# Binder replacements against a Pseudomonas DUF1652 protein

The target is a DUF1652 domain-containing protein from Pseudomonas.

Target sequence: MYSKPELQRVLETAFLPSKCECVISANDSFSVKLTNAESGEIELYVTGMPLSDLSSSRSIAHLVLSLREQRDLMAKMELSMRRLA

Starting minibinder sequence: MKKQLKIFRKGVKNLAKIMRKKGFKVKVDPKAPNKTLLEAKKGDIEFELLLELVKKKKGKDFRLYPYIDRKSPPGSEKVSKSLIEIFKEFLENN

Co-folded model of the target and the binder:
């Protein structure tokens, strides 16, 4: 089982080169905010995730992969909406 | 600005339609002309998307502020899969 500081470090390094702000709260939830390091624009902000998602290295890997995919899809959705203009 | 708001609102409506097609009960709450809360529930899966059209820090382009609140008691894998499938279908249609 990872400590809270270890979990924060793992998550913060997992999303490089995007800047990751990870907050683990006392009520057994966590949030992840991903920011583009070059533009400073927020790429994805997810709150209310249960700490049980961080209970094993396998669950952490699945979470990271899914959040990366959600970030990438959100960027594509944004581009799609801009092209319609 | 009016053209971007029209496109944004159409996009929000399309996204809600996709969620409903996939079996979600969807509540659309227009907080502001440029900000809409989508509350989605399907069985034990529950999440919120707060979609907001904001100006980029530089230039005159707009961007979608990507905020997701996962309120579901099941593990996030089910919520993540649903979100990914919804977003992919949106892209296929637009």
């Amino acid at each position: 089982m990872y400590s809270k500081p270890e979990l924060q470090r793992v998550l913060e390094t997992a999303f490089l080169p995007s800047k990751c702000e990870c907050v683990i709260s006392a009520n057994d939830s966590f949030s992840v905010k991903l920011t583009n390091a070059e533009s400073g624009e927020i790429e994805l902000y997810v709150t209310g995730m249960p700490l049980s998602d961080l209970s094993s290295s396998r669950s952490i890997a699945h979470l990271v992969l899914s959040l990366r995919e959600q970030r990438d899809l959100m960027a594509k959705m944004e581009l799609s909406m801009r092209r319609l203009a | 600005m009016k053209k971007q708001l029209k496109i944004f609102r159409k996009g929000v409506k399309n996204l809600a339609k996709i969620m409903r097609k996939k079996g979600f009960k969807v509540k659309v709450d227009p907080k502001a002309p440029n900000k809409t809360l989508l509350e989605a529930k399907k069985g034990d899966i529950e999440f919120e998307l707060l979609l907001e059209l904001v100006k980029k820090k530089k230039g005159k382009d707009f961007r979608l502020y990507p905020y997701i609140d996962r309120k579901s008691p099941p593990g996030s894998e089910k919520v993540s899969k649903s979100l990914i499938e919804i977003f992919k279908e949106f892209l296929e249609n637009n």

All structures and binding outcomes here are computed predictions, not laboratory measurements.

## Trial 1: Lys57 to Arg

True or false: changing binder Lys57 to Arg costs the starting design some binding.

Result: False; predicted binding improves, and Arg57 is carried forward. Both residues at this loop position rest against target Glu41 and hydrogen-bond to it through their backbone. The bond to target Gly40 disappears, as does binder Arg63's salt bridge with target Glu41, so the contacts do not explain the gain.

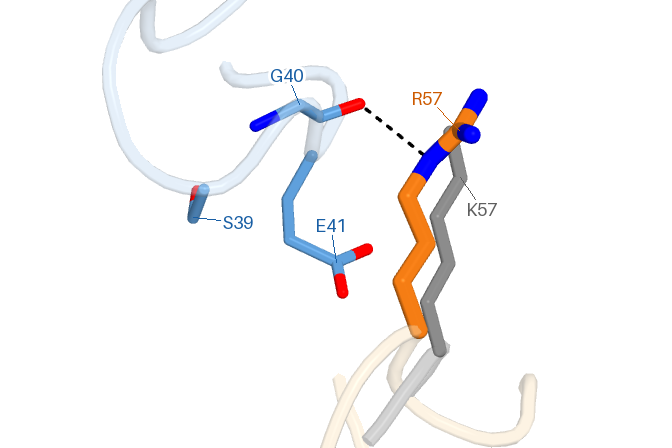
Binder Lys57 to Arg beside target Ser39, Gly40 and Glu41, with the old side chain gray, the new one orange and target residues blue. Only one of the repeated predictions is pictured each time, with dashes for its possible hydrogen bonds; only those that persist from model to model count as bonds in the text.

## Trial 2: Gly11 to Met

If the best design so far acquires Gly11 to Met, which way does binding move?

Result: Upward, the prediction says, and Met11 is kept. Glycine, in the binder's first helix, hardly reaches target Met81, whereas methionine packs against it. The flexible, nonpolar side chain probably fills empty space, and it may also steady the helix.

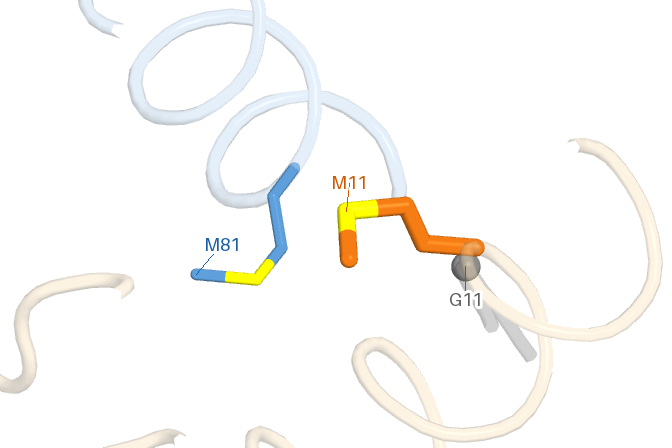
Binder Gly11 to Met beside target Met81.

## Trial 3: Asp69 to Thr

Suppose someone changes binder Asp69 to Thr. Is that an upgrade?

Result: No, it is predicted to be a wash, so Asp69 stays. Either side chain hydrogen-bonds from the binder's fourth strand to target Thr47, suggesting that the negative charge is dispensable.

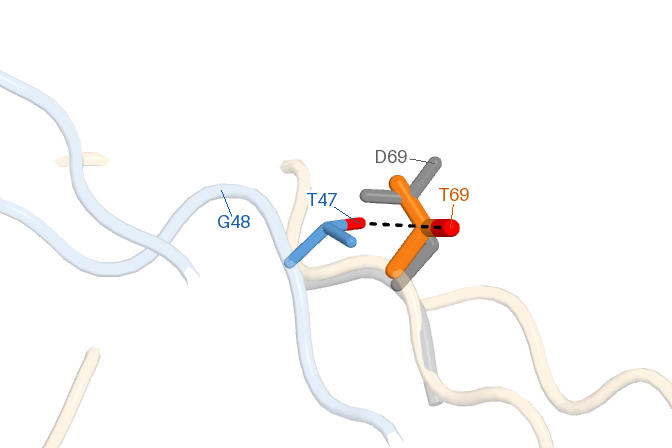
Binder Asp69 to Thr beside target Thr47 and Gly48.

## Trial 4: Lys58 to Gln, Asp61 to Asn, Arg70 to Ile, Phe90 to Arg

Would a binder built with these replacements beat the best design so far?

Result: No, it is predicted to fall far short and is set aside. Its placement on the target is uncertain, so only the old contacts offer clues. Binder Asp61 forms a salt bridge with target Arg82, binder Arg70 lies against target Val46 and Met49, and binder Phe90 covers target Met77. Removing a charge pair or putting a charge against methionine could hurt, but neither is tested alone.

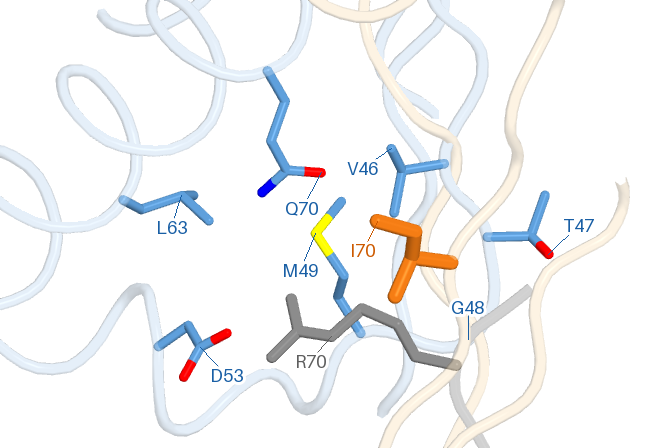
Binder Arg70 to Ile, overlaid on the earlier design's pose, near target Val46, Thr47 and Met49.

## Trial 5: Leu64 to Pro

True or false: changing binder Leu64 to Pro weakens binding.

Result: False; modelled binding holds about level, and Leu64 stays. This fourth-strand leucine only grazes target Met74, Glu78 and Met81, so there may be little to lose. Proline still brushes Met74, and a new salt bridge from binder Lys56 to target Glu78 may compensate.

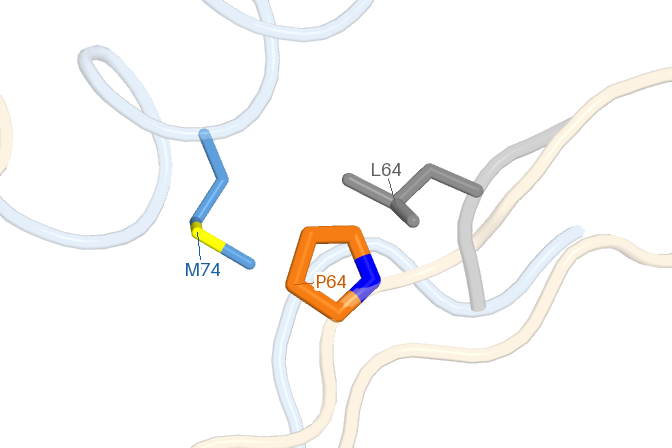
Binder Leu64 to Pro near target Met74, with the old binder overlaid on the new pose.

## Trial 6: Tyr65 to Ser

Where does binding go if the best design so far takes on Tyr65 to Ser?

Result: Probably nowhere; the prediction is flat, and Tyr65 remains. The small serine gives up most of this strand position's contact with target Ile42. Binder Tyr67 now packs there, which may cover the loss.

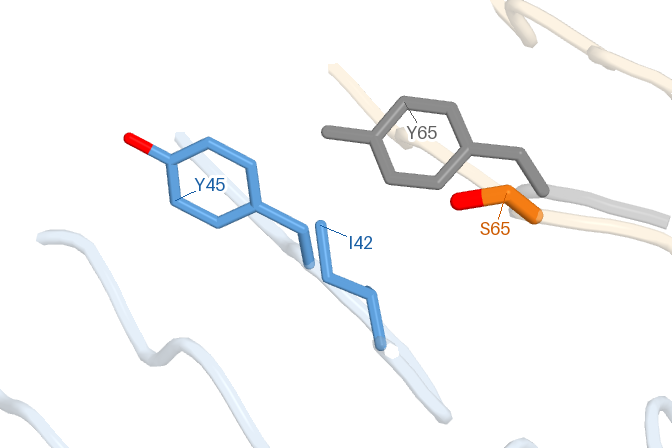
Binder Tyr65 to Ser beside target Ile42 and Tyr45.

## Trial 7: Ile7 to Val, Arg57 to Lys, Arg70 to Asn, Pro74 to Lys

Suppose these replacements enter the binder together. Is that an upgrade?

Result: Yes, a large predicted upgrade, and all are carried forward, including the return to Lys57. Binder Asn70 keeps the backbone pairing with target Thr47 and the contact with Met49, leaves Val46, and hydrogen-bonds to the backbone of Gly48. A short amide may suit this target loop better than a long arginine.

Binder Val7 meets target Met81, Leu84 and Ala85 as isoleucine does, while the binder's loop residues Lys57 and Lys74 make no lasting contact. Elsewhere, binder Lys56 gains a salt bridge with target Glu41, and binder Leu64 a backbone hydrogen bond to target Glu78. The credit belongs to the group.

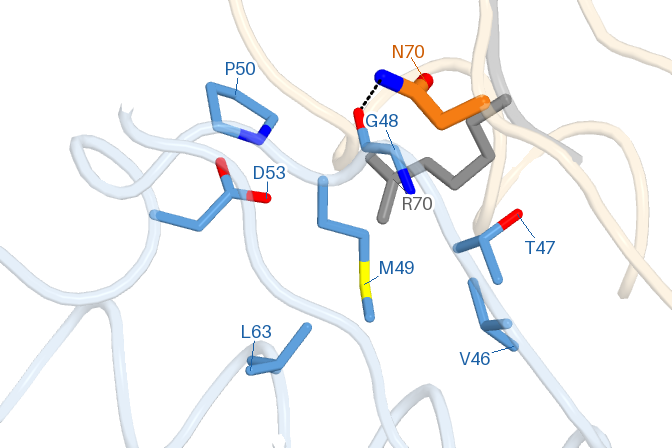
Binder Arg70 to Asn near target Val46, Thr47, Gly48 and Met49.

## Trial 8: Leu51 to Tyr, Phe62 to Leu, Tyr65 to Phe, Phe90 to Trp

Assuming this binder is built, does it outdo the best design so far?

Result: Probably not; computed binding is weaker, and nothing is kept. On the fourth strand, binder Leu62 retains a backbone bond to target Arg82 but loses the ring's packing against Met81 and Arg82. Binder Phe65 lacks the hydroxyl that bonds to target Glu41, and the salt bridges from binder Lys56 and Asp61 disappear. Added packing, including binder Tyr51 on target Met74 and binder Trp90 on target Ser80, apparently cannot make up the difference.

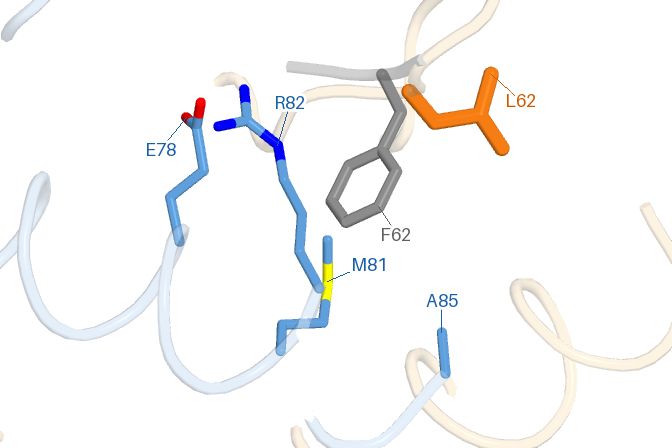
Binder Phe62 to Leu near target Glu78, Met81, Arg82 and Ala85.

## Trial 9: Lys56 to Arg, Phe62 to Lys, Arg63 to Lys, Leu64 to Ser

True or false: these replacements cost the binder some of its hold.

Result: True; predicted binding drops sharply, and the variant is discarded. Binder Lys62 has no stable target contact, and Ser64 loses leucine's packing against target Met74, Glu78 and Met81. Stripping nonpolar cover from this target helix plausibly outweighs the salt bridges that binder Arg56 keeps and Lys63 gains with target Glu41.

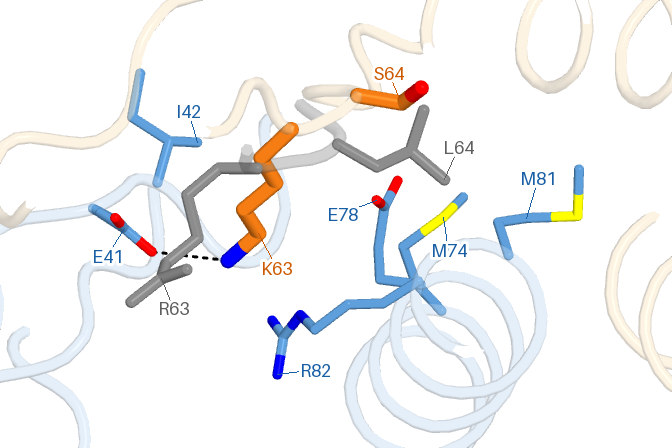
Binder Arg63 to Lys and Leu64 to Ser near target Glu41, Met74, Glu78 and Met81.

## Trial 10: Lys3 to Asn

Imagine the best design so far with Lys3 to Asn. Which way does binding shift?

Result: It is expected to stay level, so Lys3 remains. Both residues reach target Ala85 from the first helix, a contact that seems to need neither lysine's length nor its charge.

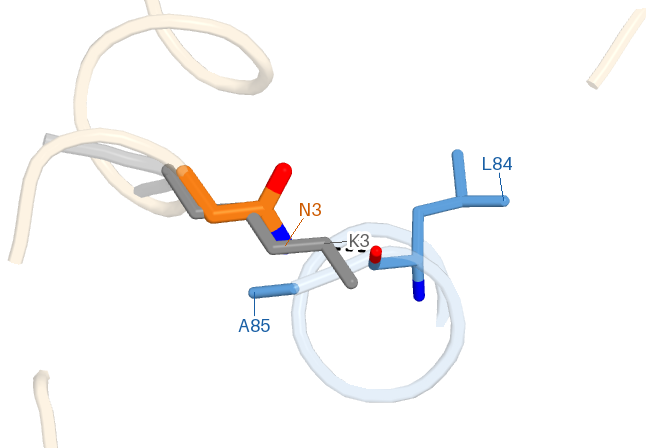
Binder Lys3 to Asn beside target Leu84 and Ala85.

## Trial 11: Asn70 to Arg, Ile84 to Asp, Phe87 to Leu, Lys88 to Arg

Suppose someone makes these replacements in the binder. Does binding benefit?

Result: No, this is a predicted downgrade and is not adopted. In the binder's second helix, Ile84 lies across target Ser66, Glu69, Gln70 and Leu73. Aspartate keeps only Leu73 and may be repelled by Glu69. Binder Arg70 trades the bond to target Gly48 for bonds to Ser66 and Gln70, while binder Leu87 and Arg88 keep their predecessors' partners. Lost packing at position 84 is a plausible cause, though it is not isolated.

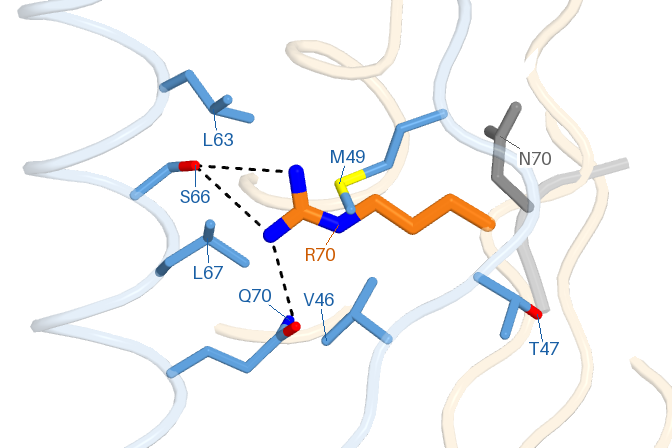
Binder Asn70 to Arg near target Val46, Thr47, Met49, Ser66 and Gln70.

## Trial 12: Asn94 to Arg

Would a binder carrying Asn94 to Arg beat the best design so far?

Result: Probably not; they are modelled as about even, and Asn94 stays. The binder's last residue loses its backbone hydrogen bond to target Arg83 and finds no regular partner, suggesting that this chain-end contact contributes little.

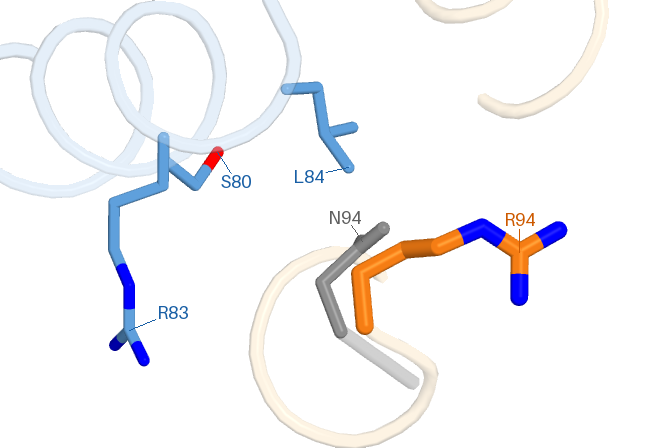
Binder Asn94 to Arg near target Ser80, Arg83 and Leu84.

## Trial 13: Lys56 to Asp, Phe62 to Pro, Pro66 to Gln, Glu77 to Lys

True or false: the binder gives up some binding with these replacements.

Result: True; the predicted loss is large, and none is kept. Binder Asp56 reverses the charge facing target Glu41, ending that salt bridge. Binder Gln66 preserves the backbone pairing with target Tyr45 but loses proline's fit against Glu43 and Leu44. Binder Pro62 still meets target Met81 but no longer packs against Arg82. Together these losses probably outweigh gains such as binder Lys77's contact with target His62.

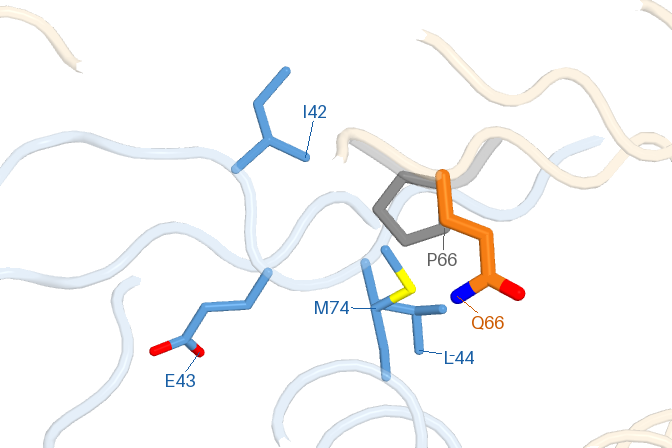
Binder Pro66 to Gln near target Ile42, Glu43, Leu44 and Met74.

## Trial 14: Phe62 to Gln, Ile68 to Val, Ser76 to Lys, Ile84 to Arg

If the best design so far acquires this set, where does binding head?

Result: Steeply downward in the prediction, so the set is dropped. Binder Gln62 lets go of target Met81 and Arg82. The shorter binder Val68 keeps its strand pairing but loses packing against target Val46, and binder Lys76 forfeits serine's hydrogen bonds to target Asp53. Binder Arg84 gains a salt bridge with target Glu69 while leaving Ser66 and Gln70. The damage appears to be spread across the interface.

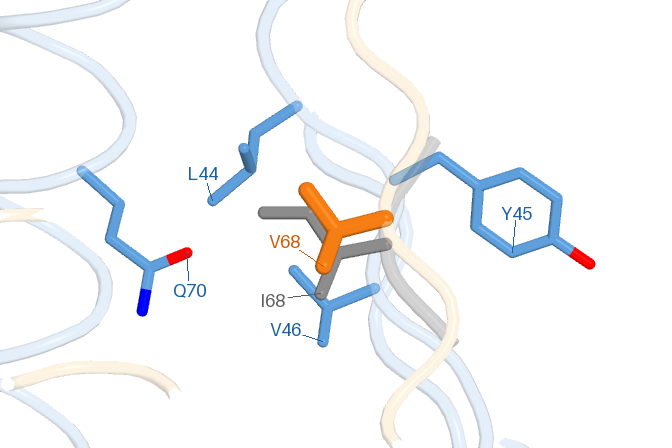
Binder Ile68 to Val near target Leu44, Tyr45, Val46 and Gln70.

## Trial 15: Asp69 to Ser

Say someone changes binder Asp69 to Ser. Is that a step up?

Result: No, computed binding is much the same, and Asp69 stays. Serine loses the hydrogen bond to target Thr47, perhaps harmlessly because the neighboring binder backbone already holds that residue.

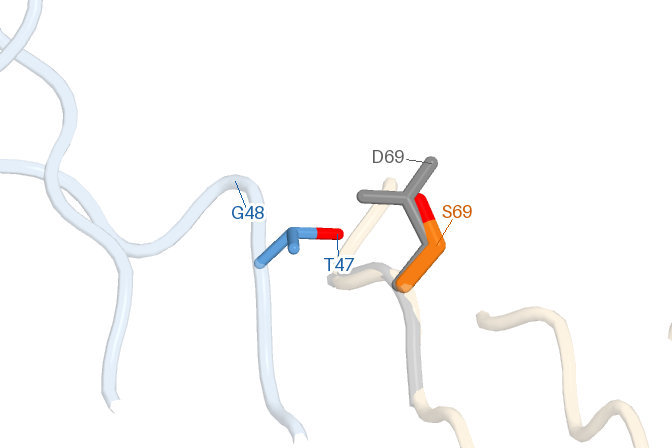
Binder Asp69 to Ser beside target Thr47 and Gly48.

## Trial 16: Phe62 to Lys, Leu64 to Pro, Asp69 to Val, Phe87 to Tyr

Once built, would this binder surpass the best design so far?

Result: Probably not; it is predicted to fall short and is left behind. Binder Lys62 abandons target Met81 and Arg82, binder Pro64 loses target Met74 and the backbone bond to Glu78, and binder Val69 has no polar side chain for target Thr47. Binder Tyr87 keeps phenylalanine's partners. Losing Phe62 is a likely contributor, since every variant lacking it fares worse, though always alongside other replacements.

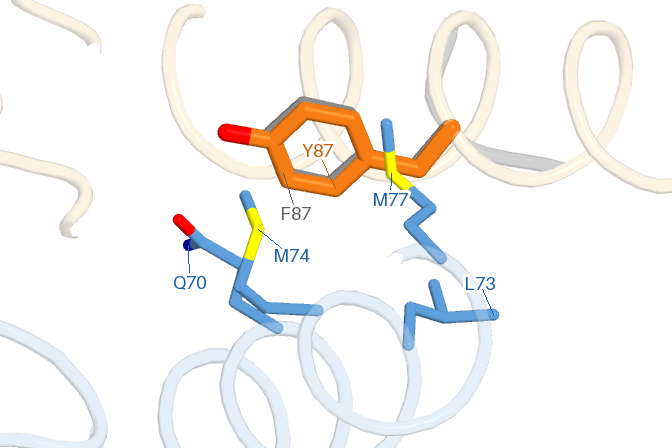
Binder Phe87 to Tyr near target Gln70, Leu73, Met74 and Met77.

## What does this target want from a binder?

The best design overall comes from trial 7 and is predicted to bind far better than the start. It carries Ile7 to Val, Gly11 to Met, Arg70 to Asn and Pro74 to Lys.

Final sequence: MKKQLKVFRKMVKNLAKIMRKKGFKVKVDPKAPNKTLLEAKKGDIEFELLLELVKKKKGKDFRLYPYIDNKSPKGSEKVSKSLIEIFKEFLENN

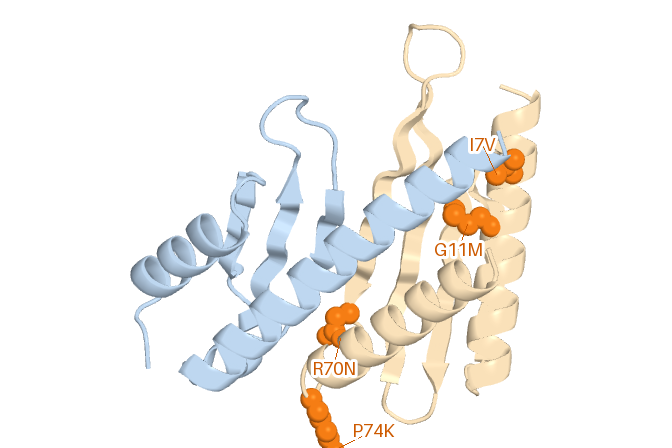
The final complex, with the target pale blue, the binder pale orange and side chains that differ from the start as orange spheres.

The predictions favor a binder strand whose backbone pairs with target Tyr45 and Thr47. Along it, they favor nonpolar Pro66 and Ile68 for packing and the short, polar Asn70 beside target Gly48.

They also favor nonpolar cover for the target helix bearing Leu73, Met74, Met77 and Met81. The binder supplies this with aliphatic Val7, Leu15, Leu64, Ile84 and Leu91, aromatic Phe8, Phe62, Phe87 and Phe90, and Met11, the only one whose benefit is isolated. Around that core, binder Lys56 and Asp61 offer opposite charges to target Glu41 and Arg82, and the small binder Ser76 bonds to target Asp53.

Binder positions 3, 65, 69 and 94 tolerate the single replacements tried, as does 64 in an earlier design. With the caution that the evidence comes from grouped replacements, the predictions favor keeping the ring at binder position 62 and avoiding a negative charge at 56, a long side chain at 76, and charged residues at 84 or 90.